The target is dihydroorotase from Flavobacteriaceae: MKTTIFTLLMCCFLSFSNYSQIASDQVKVGDTFTIAKVKMDNYEHIKFPRKNFIIKRGGIATYQNIVNQKVEITSLEEKKDGKIEATIQLKNGKYFFKSHKYIKVNLDEALKEKELI

The starting nanobody, numbered sequentially along its chain, is: DVQLVESGGGLVQAGGSLRLSCAASGFTVSRVPTYWGRQAPGKGREWVSGIGLRGGRTYYASSVKGRFTISRDNAKNTLYLQMNNLKPEDTALYYCATNLPPPDPDIEVHQYWGQGTQVTVSS

Backbone model:
Amino acid sequence: MKTTIFTLLMCCFLSFSNYSQIASDQVKVGDTFTIAKVKMDNYEHIKFPRKNFIIKRGGIATYQNIVNQKVEITSLEEKKDGKIEATIQLKNGKYFFKSHKYIKVNLDEALKEKELI
Amino acid sequence: DVQLVESGGGLVQAGGSLRLSCAASGFTVSRVPTYWGRQAPGKGREWVSGIGLRGGRTYYASSVKGRFTISRDNAKNTLYLQMNNLKPEDTALYYCATNLPPPDPDIEVHQYWGQGTQVTVSS
């Protein structure tokens, strides 16, 4: 199961890179993406928690260990408005901000605005 | 309450066909990725075929490609696996599965499986 999924993911990555565009309807659970550097760490479509919530969980509210990190899609859902919401986790086994295992993403918009690449 | 109920298994001779069904409740099959897996006696689980979001792009393990066809009926909230040209090595418990988003980002993503339906292919 995982080997077949991984093989398909590798082929999809190469194809998307060659065409410089990724459609969210071709994304599946297990796909890998990279969190891109955005201006001032202002992510609009990767729904990172606010700093006060991170601190309340004993986390460290810094993007230093998140930018350029690989993430894996752990779930996908088409919402009632037709948009795709994804759940991601860090591929290195660590938590975002040392406090959050999973982050939700407005997938179509995050890919379009290059917050995920 | 998420539930997946497989049916359509049975005993069939090599070269035969079966159509498996997976009736889903508690979620909409067209809105989350769903897939078929199988587990042969004494072996681990093997991913077989999946169907994606929106347009329903289909995916197949190399061992079944060209012989199996996944589909879904959105009105019945049901996933299907048409299995043709069956071989003894296709003998397994077949189950459908999905990964649902957690209601809270702290809660682990949940993978759901049905109990499965047995497919036995005789020589």

Every structure and outcome here is a computed prediction, with no measured affinity behind it.

Binder Arg54 hydrogen-bonds to target Ser24 and the Gly82 backbone, lies against Asp25 and Ile84, and forms a salt bridge with Asp108. Binder Asn99 rests on target Val29, and binder Pro105 grazes target Tyr102. What does Arg54Asn + Asn99His + Pro105Tyr do?

Prediction: The variant is inferior by the score, so the starting design remains the incumbent, the best so far. No reliable bound arrangement emerges. Losing arginine's reach and charge may matter, but this trial cannot separate the substitutions.

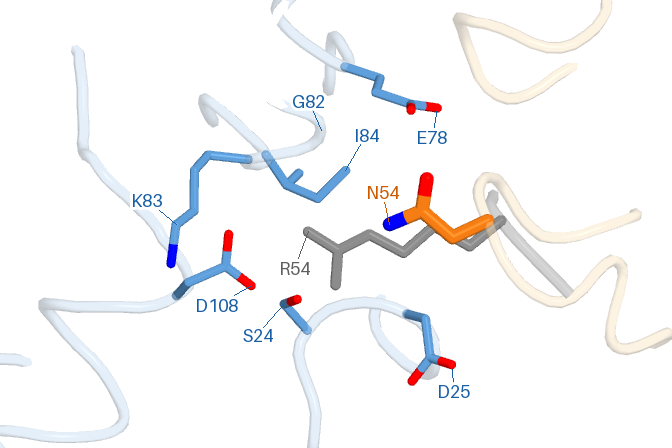
Arg54Asn, with the old side chain gray, the new one orange, and target residues including Ser24, Asp25 and Asp108 blue. Here and below, any dashes link polar atoms that lie close in one sampled model; some don't hold up in repeat predictions, and the text doesn't count them.

In the binder's CDR3 loop, Pro101 sits against target Ser75 and Glu77. How does Pro101Arg fare?

Prediction: It is predicted to impair binding, and the complex cannot be placed with confidence. Despite the nearby negative charge, this spot may lack room for a long side chain.

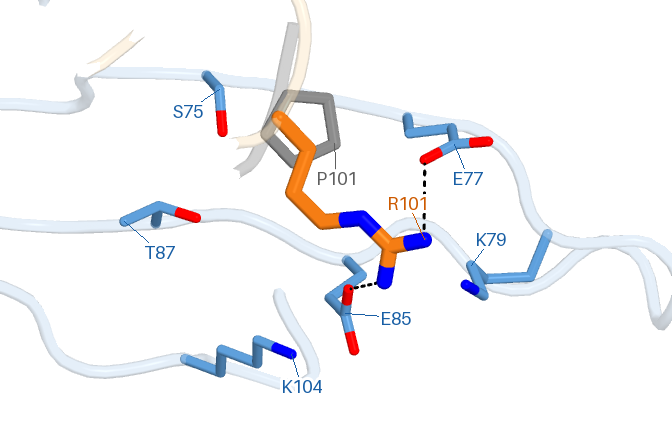
Pro101Arg beside target Ser75, Glu77 and Lys104.

The binder's Arg57, in CDR2, only brushes target Gln26, and its Pro103 has no lasting partner. What follows from Arg57Tyr + Pro103Gln?

Prediction: Superior by the score, this design becomes the incumbent. Tyr57 lies against target Gln26 and Lys28, while Gln103 finds no steady contact. An aromatic ring plausibly suits a lysine neighbor better than another positive charge does, though either substitution could contribute.

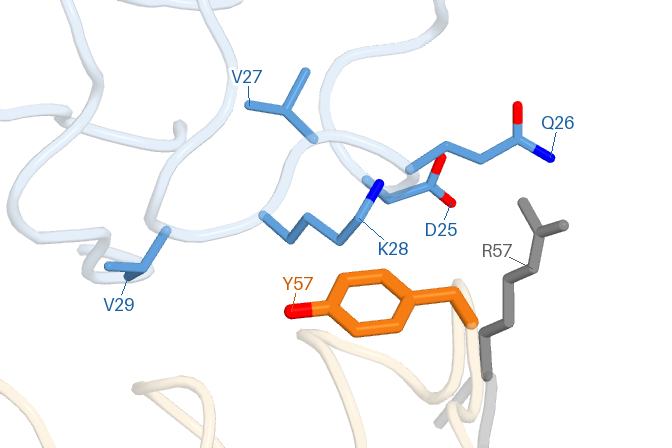
Arg57Tyr beside target Gln26 and Lys28.

Binder Asn99 now hydrogen-bonds to the target's Thr74 backbone. Next along the loop, Leu100 skims target Ser75, and Pro101 rests on target Ser75 and Glu77. What happens with Asn99Pro + Leu100Phe + Pro101Phe?

Prediction: The result is far inferior by the score, with no dependable pose. Proline cannot donate asparagine's hydrogen bond, and the added rings may crowd the loop.

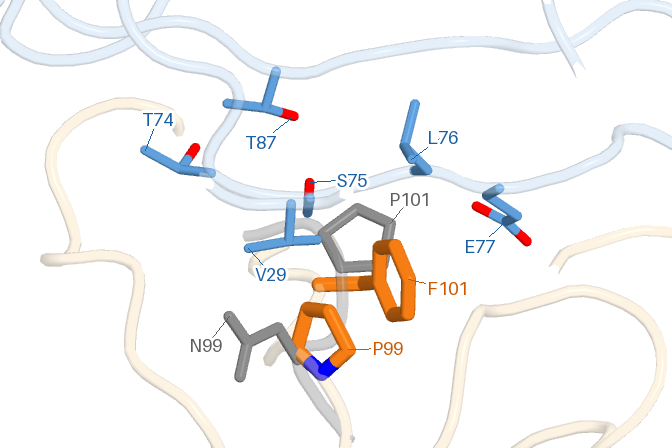
Pro101Phe and Asn99Pro near target Thr74, Ser75 and Glu77.

Binder Arg54 bonds to the target's Gly82 backbone and leans on its Ile84, while binder Asn99 holds the backbone of target Thr74. What about Arg54Ser + Asn99Leu?

Prediction: The pair is predicted to impair binding greatly, and the binder's placement becomes uncertain. Serine is probably too short to stand in for arginine, and leucine's side chain cannot hydrogen-bond.

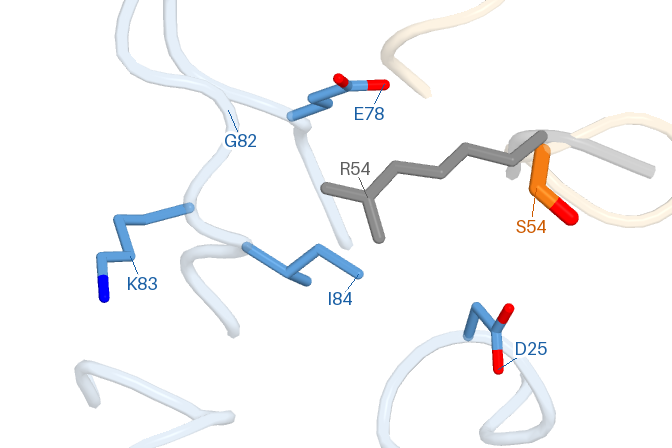
Arg54Ser, laid onto the earlier design's pose, near target Gly82 and Ile84.

Binder Pro105 makes glancing contact with target Arg57, Lys101 and Tyr102. Where does Pro105Trp lead?

Prediction: The score is essentially unchanged, and the incumbent stays. Tryptophan merely grazes target Arg57, so its broad ring appears to go unused in this loop.

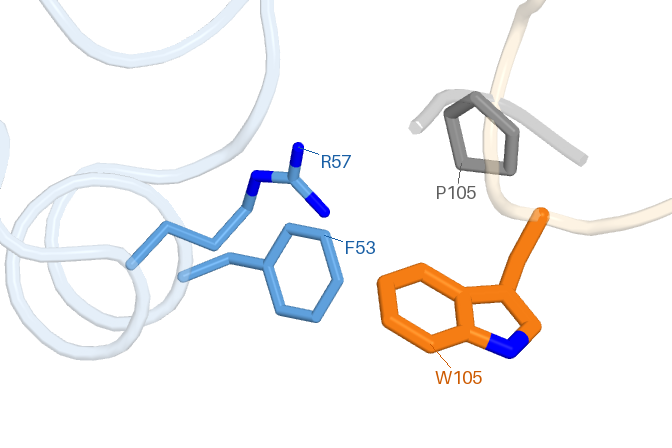
Pro105Trp near target Phe53 and Arg57, with the old binder laid onto the new pose.

Binder Pro101 still rests on target Ser75 and Glu77, binder Pro105 keeps its light contacts, and binder Ile107 brushes target Tyr102. What comes of Pro101Ala + Pro105Trp + Ile107Gly?

Prediction: The combination is predicted to improve binding and is carried forward. Trp105 settles against target Thr87, Tyr102 and Lys104, while Ala101 and Gly107 touch the target only lightly. Binder Val109 replaces binder Pro102 against target Thr87, and binder Asp106 loses its salt bridge to target Arg57. Since tryptophan alone is neutral, its smaller neighbors may let the loop rearrange around it.

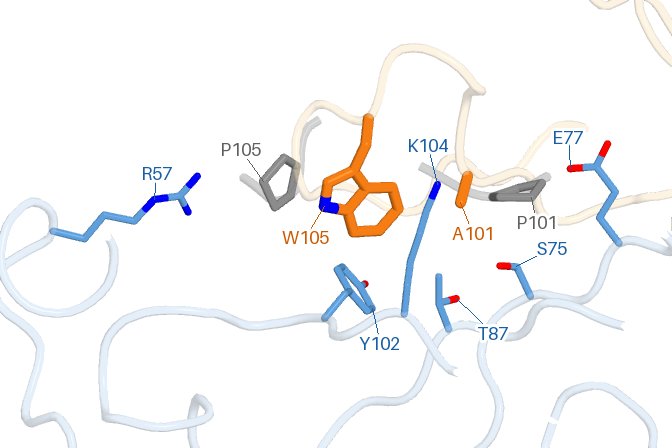
Pro101Ala and Pro105Trp with target Glu77, Thr87, Tyr102 and Lys104.

In this incumbent, binder Gln103 hydrogen-bonds to target Lys79. What is the effect of Gln103Pro, which restores the starting residue?

Prediction: The reversal is inferior by the score. Pro103 just reaches target Lys104, and binder Trp105 loses its packing. Binder Asp106 and Glu108 gain salt bridges and Pro102 gains a backbone hydrogen bond, apparently without compensating. Proline may cost both a polar contact and a useful loop shape.

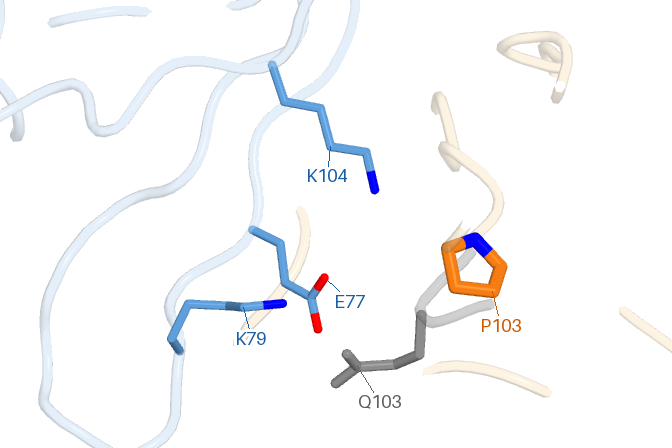
Gln103Pro near target Glu77, Lys79 and Lys104.

In CDR1, binder Pro33 lies against target Leu76. How does Pro33Val compare?

Prediction: Valine is superior by the score and joins the incumbent. It keeps the packing and adds a backbone-to-backbone hydrogen bond with target Leu76, using an amide hydrogen that proline lacks, a likely reason for the gain. Elsewhere, binder Trp47 meets target Lys28 and binder Leu53 engages target Asp25 and Leu76, while binder Trp105 leaves target Thr87 and Tyr102.

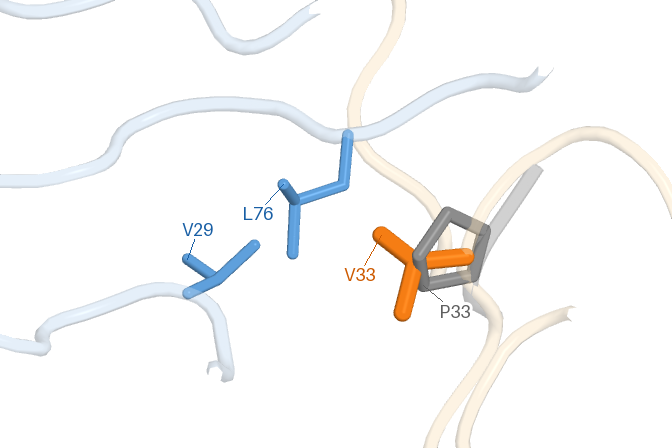
Pro33Val beside target Val29 and Leu76.

Binder Gly107 skims target Tyr102, and binder Val109 nestles among target Thr74, Thr87 and Tyr102. What does Gly107Ser + Val109Ala bring?

Prediction: It is predicted to impair binding severely. Ser107 remains peripheral, Ala109 retains only target Tyr102, and binder Glu108 loses its hydrogen bond to that tyrosine. Alanine probably underfills valine's space, although serine may share the blame.

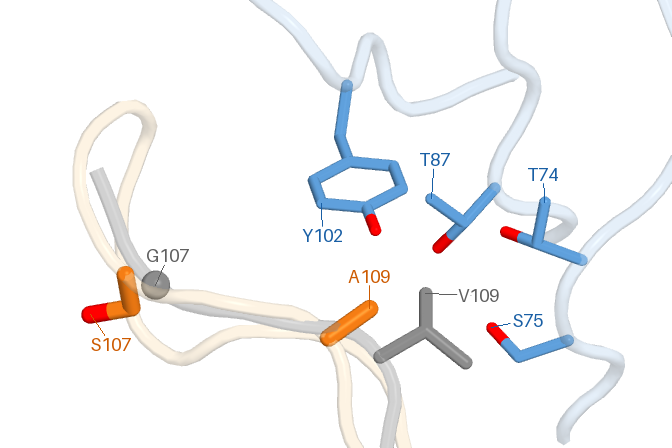
Val109Ala and Gly107Ser with target Thr74, Thr87 and Tyr102.

Binder Tyr57 now lies along target Asp25 and Gln26 and hydrogen-bonds to both, using its backbone for Asp25. What happens with Tyr57Lys?

Prediction: Lysine proves inferior by the score. It hardly reaches either residue, and the backbones of binder Leu53, Arg54 and Gly56 all release target Asp25. The ring seems to brace CDR2 in a way that flexible, positive side chains do not.

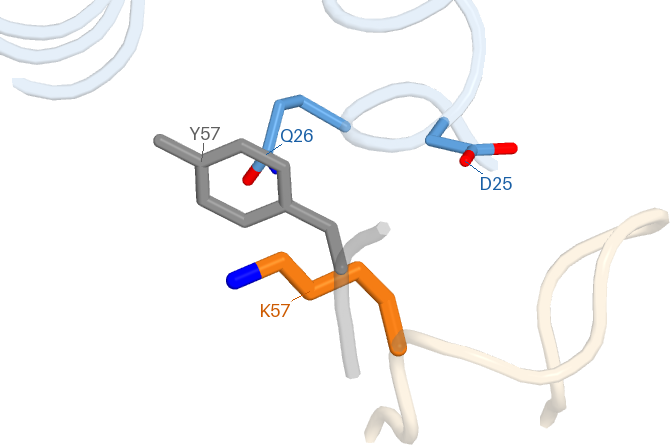
Tyr57Lys beside target Asp25 and Gln26.

Binder Gly52 lightly touches target Asp25. Binder Arg54 bonds to that aspartate through its backbone and also contacts target Gly82 and Ile84. How does Gly52Lys + Arg54Val turn out?

Prediction: By the score it is far inferior, and no trustworthy pose results. Lysine may crowd the turn while valine lacks arginine's reach, but their effects cannot be told apart.

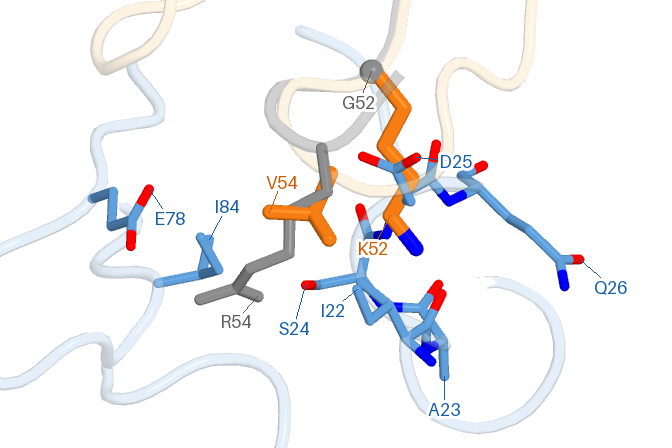
Arg54Val and Gly52Lys, laid onto the earlier design's pose, near target Asp25 and Ile84.

Binder Trp105 now rests against target Phe53, Arg57 and His100. What does Trp105Thr do?

Prediction: This substitution is predicted to impair binding sharply. Threonine only grazes target Arg57 and His100, and binder Tyr59 and Pro102 also lose contacts. In the present loop, a broad ring seems necessary to span this aromatic and positively charged patch.

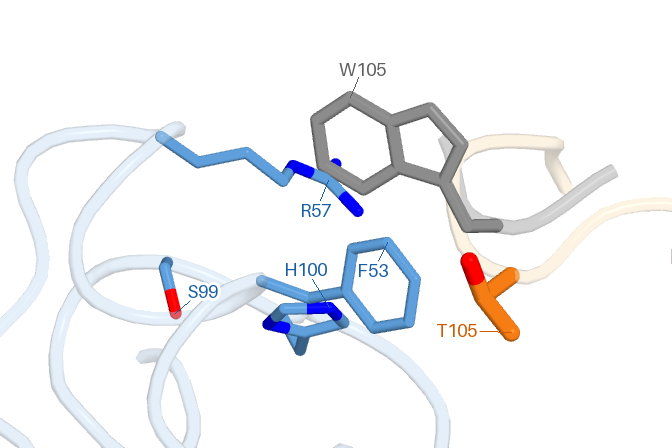
Trp105Thr facing target Phe53, Arg57 and His100.

Binder Ser30 brushes target Glu78. Binder Pro102 leans on target Tyr102 and bonds through its backbone to target Lys104, while binder Trp105 occupies the patch just described. What about Ser30Arg + Pro102Arg + Trp105Tyr?

Prediction: The variant is inferior by the score. Arg30 forms a salt bridge with target Glu78 and Arg102 keeps the backbone bond, but Tyr105 has no stable contact, and binder Glu108 loses its bonds to target Lys101 and Tyr102. The CDR3 losses probably outweigh the added charge pairing.

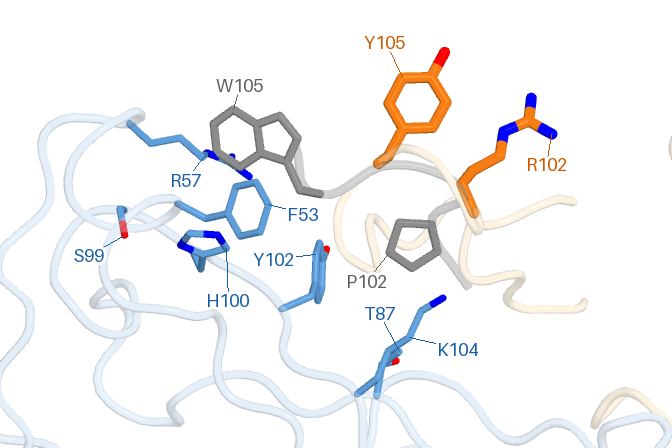
Trp105Tyr and Pro102Arg near target Phe53, His100, Tyr102 and Lys104.

Binder Val109 sits among target Thr74, Thr87 and Tyr102. How does Val109Gln fare?

Prediction: Glutamine is far inferior by the score. It hydrogen-bonds to target Thr74 and, through its backbone, target Tyr102, yet keeps only the Thr74 packing. Binder Glu108 again loses its bonds. This site appears to prefer a compact, branched, nonpolar group to extra hydrogen bonds.

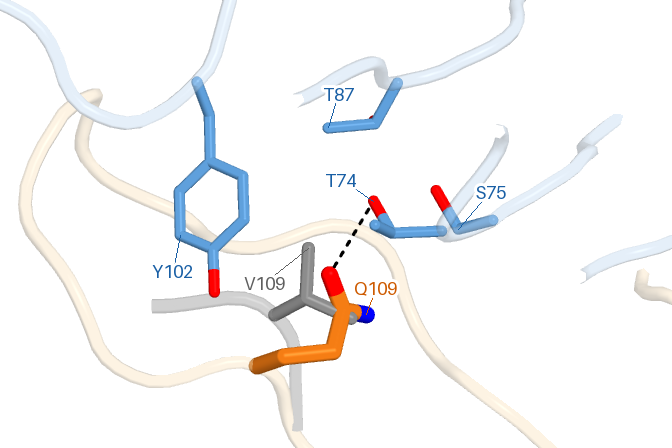
Val109Gln among target Thr74, Thr87 and Tyr102.

Binder Leu100 has only a faint contact with target Ser75. What follows from Leu100Gln?

Prediction: It is predicted to improve binding and gives a new incumbent. Glutamine touches target Ser75 just as faintly, while binder Pro102 gains packing against target Thr87. The contacts at position 100 do not explain the gain.

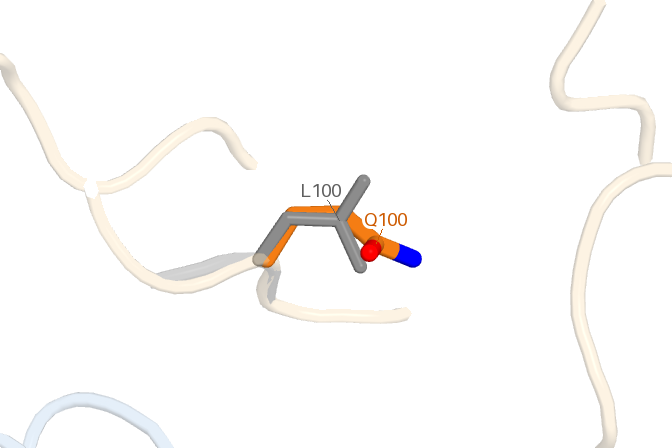
Leu100Gln, with no target residue close enough to be drawn.

Binder Leu53 rests on target Leu76, Glu77 and Ile84, its backbone bonding to target Asp25. Binder Tyr59 bonds to the target backbone from Asp25 to Val27 and lies against target Gln26 and Lys28, while binder Gly107 skims target Tyr102. What comes of Leu53Arg + Tyr59Arg + Gly107Pro?

Prediction: The design is far inferior by the score and has no convincing bound pose. Possible causes are a charge in a largely nonpolar site, the missing tyrosine and a stiffened CDR3.

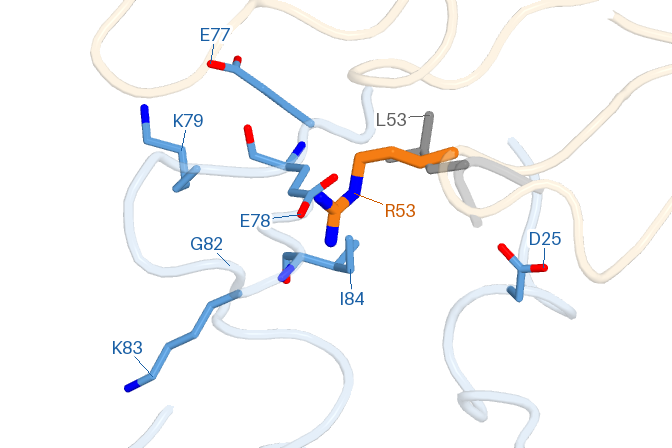
Leu53Arg, laid onto the earlier design's pose, near target Asp25, Glu77 and Ile84.

With binder Tyr59 holding that same target stretch, Asp25 to Lys28, what does Tyr59Gln do alone?

Prediction: It is predicted to impair binding. Glutamine keeps only the bond to the target's Gln26 backbone and the packing against its Lys28, and binder Pro102 loses packing too. Tyrosine's rigid ring probably positions its hydroxyl in a way a flexible amide cannot match.

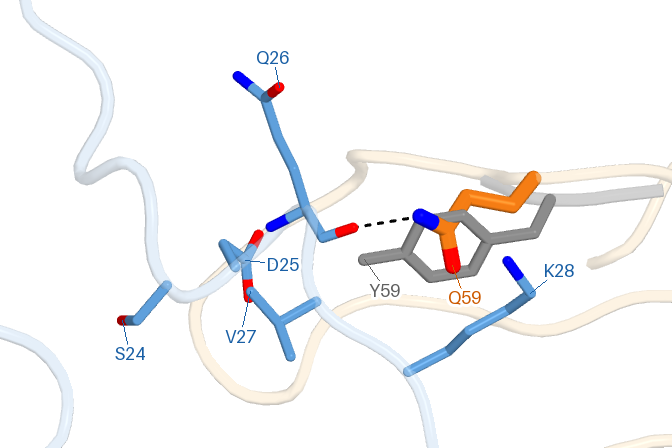
Tyr59Gln alongside target Asp25, Gln26, Val27 and Lys28.

Binder Gly52 grazes target Asp25, binder Trp105 covers target Phe53, Arg57 and His100, and binder His110 has no steady partner. Where does Gly52Lys + Trp105Asp + His110Ile lead?

Prediction: Together they are predicted to impair binding greatly. Lys52 engages target Asp25 and Gln26, but the backbones of binder Leu53, Arg54 and Gly56 let go of that aspartate. Asp105 only brushes target Arg57, and Ile110 finds no partner. A disturbed CDR2 and the missing ring may both contribute.

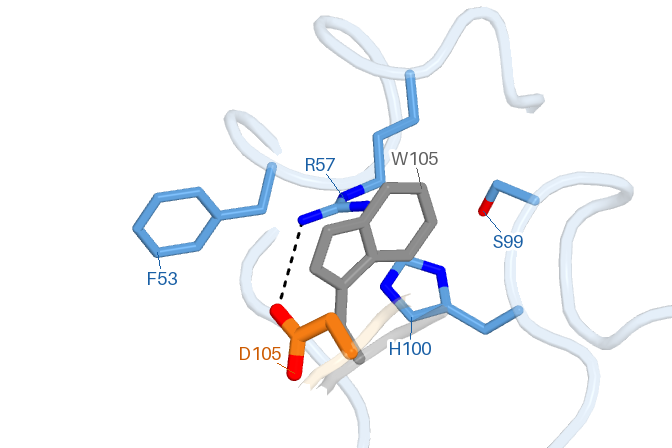
Trp105Asp facing target Phe53, Arg57 and His100.

The best design overall, far superior to the start by the score, carries Pro33Val + Arg57Tyr + Leu100Gln + Pro101Ala + Pro103Gln + Pro105Trp + Ile107Gly and has a confidently predicted interface. Its sequence is: DVQLVESGGGLVQAGGSLRLSCAASGFTVSRVVTYWGRQAPGKGREWVSGIGLRGGYTYYASSVKGRFTISRDNAKNTLYLQMNNLKPEDTALYYCATNQAPQDWDGEVHQYWGQGTQVTVSS

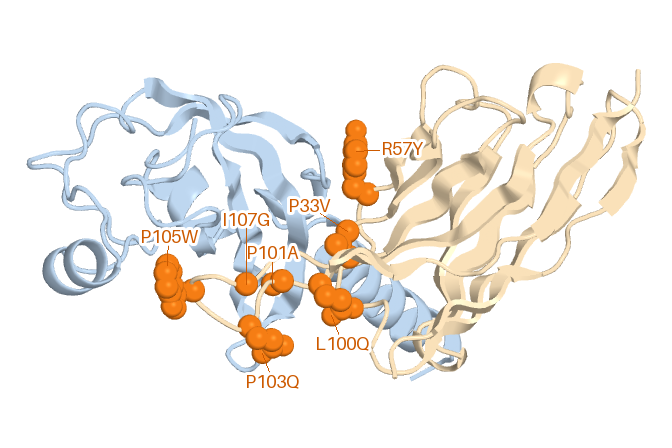
The whole final complex, with the target pale blue, the binder pale orange and the side chains that differ from the start as orange spheres.

What, then, does this target want from a binder? In CDR1, the predictions favor backbone pairing, from Arg31 to target Glu78 and from Val33 to target Leu76. In CDR2, they favor a glycine-rich turn whose backbone grips target Asp25, with nonpolar Leu53 and long Arg54 against target Ile84, though neither of those is tested alone. Tyrosines at binder positions 57 and 59 supply rings and hydrogen bonds along target Asp25 to Lys28.

In CDR3, they favor Asn99 bonding to the target's Thr74 backbone, Pro102 against target Tyr102 and Lys104, and Glu108 paired with target Lys101. The binder's compact Val109 fits among target Thr74, Thr87 and Tyr102, and its Trp105 spans target Phe53, Arg57 and His100, in a loop with small residues at 101 and 107 and glutamines at 100 and 103.

The predictions argue against bulk at binder positions 52 and 101, proline at 33 or 103, giving up the rings at 57, 59 or 105, and a smaller or polar residue at 109. They also warn against trading well-fitted packing for an extra salt bridge or hydrogen bond.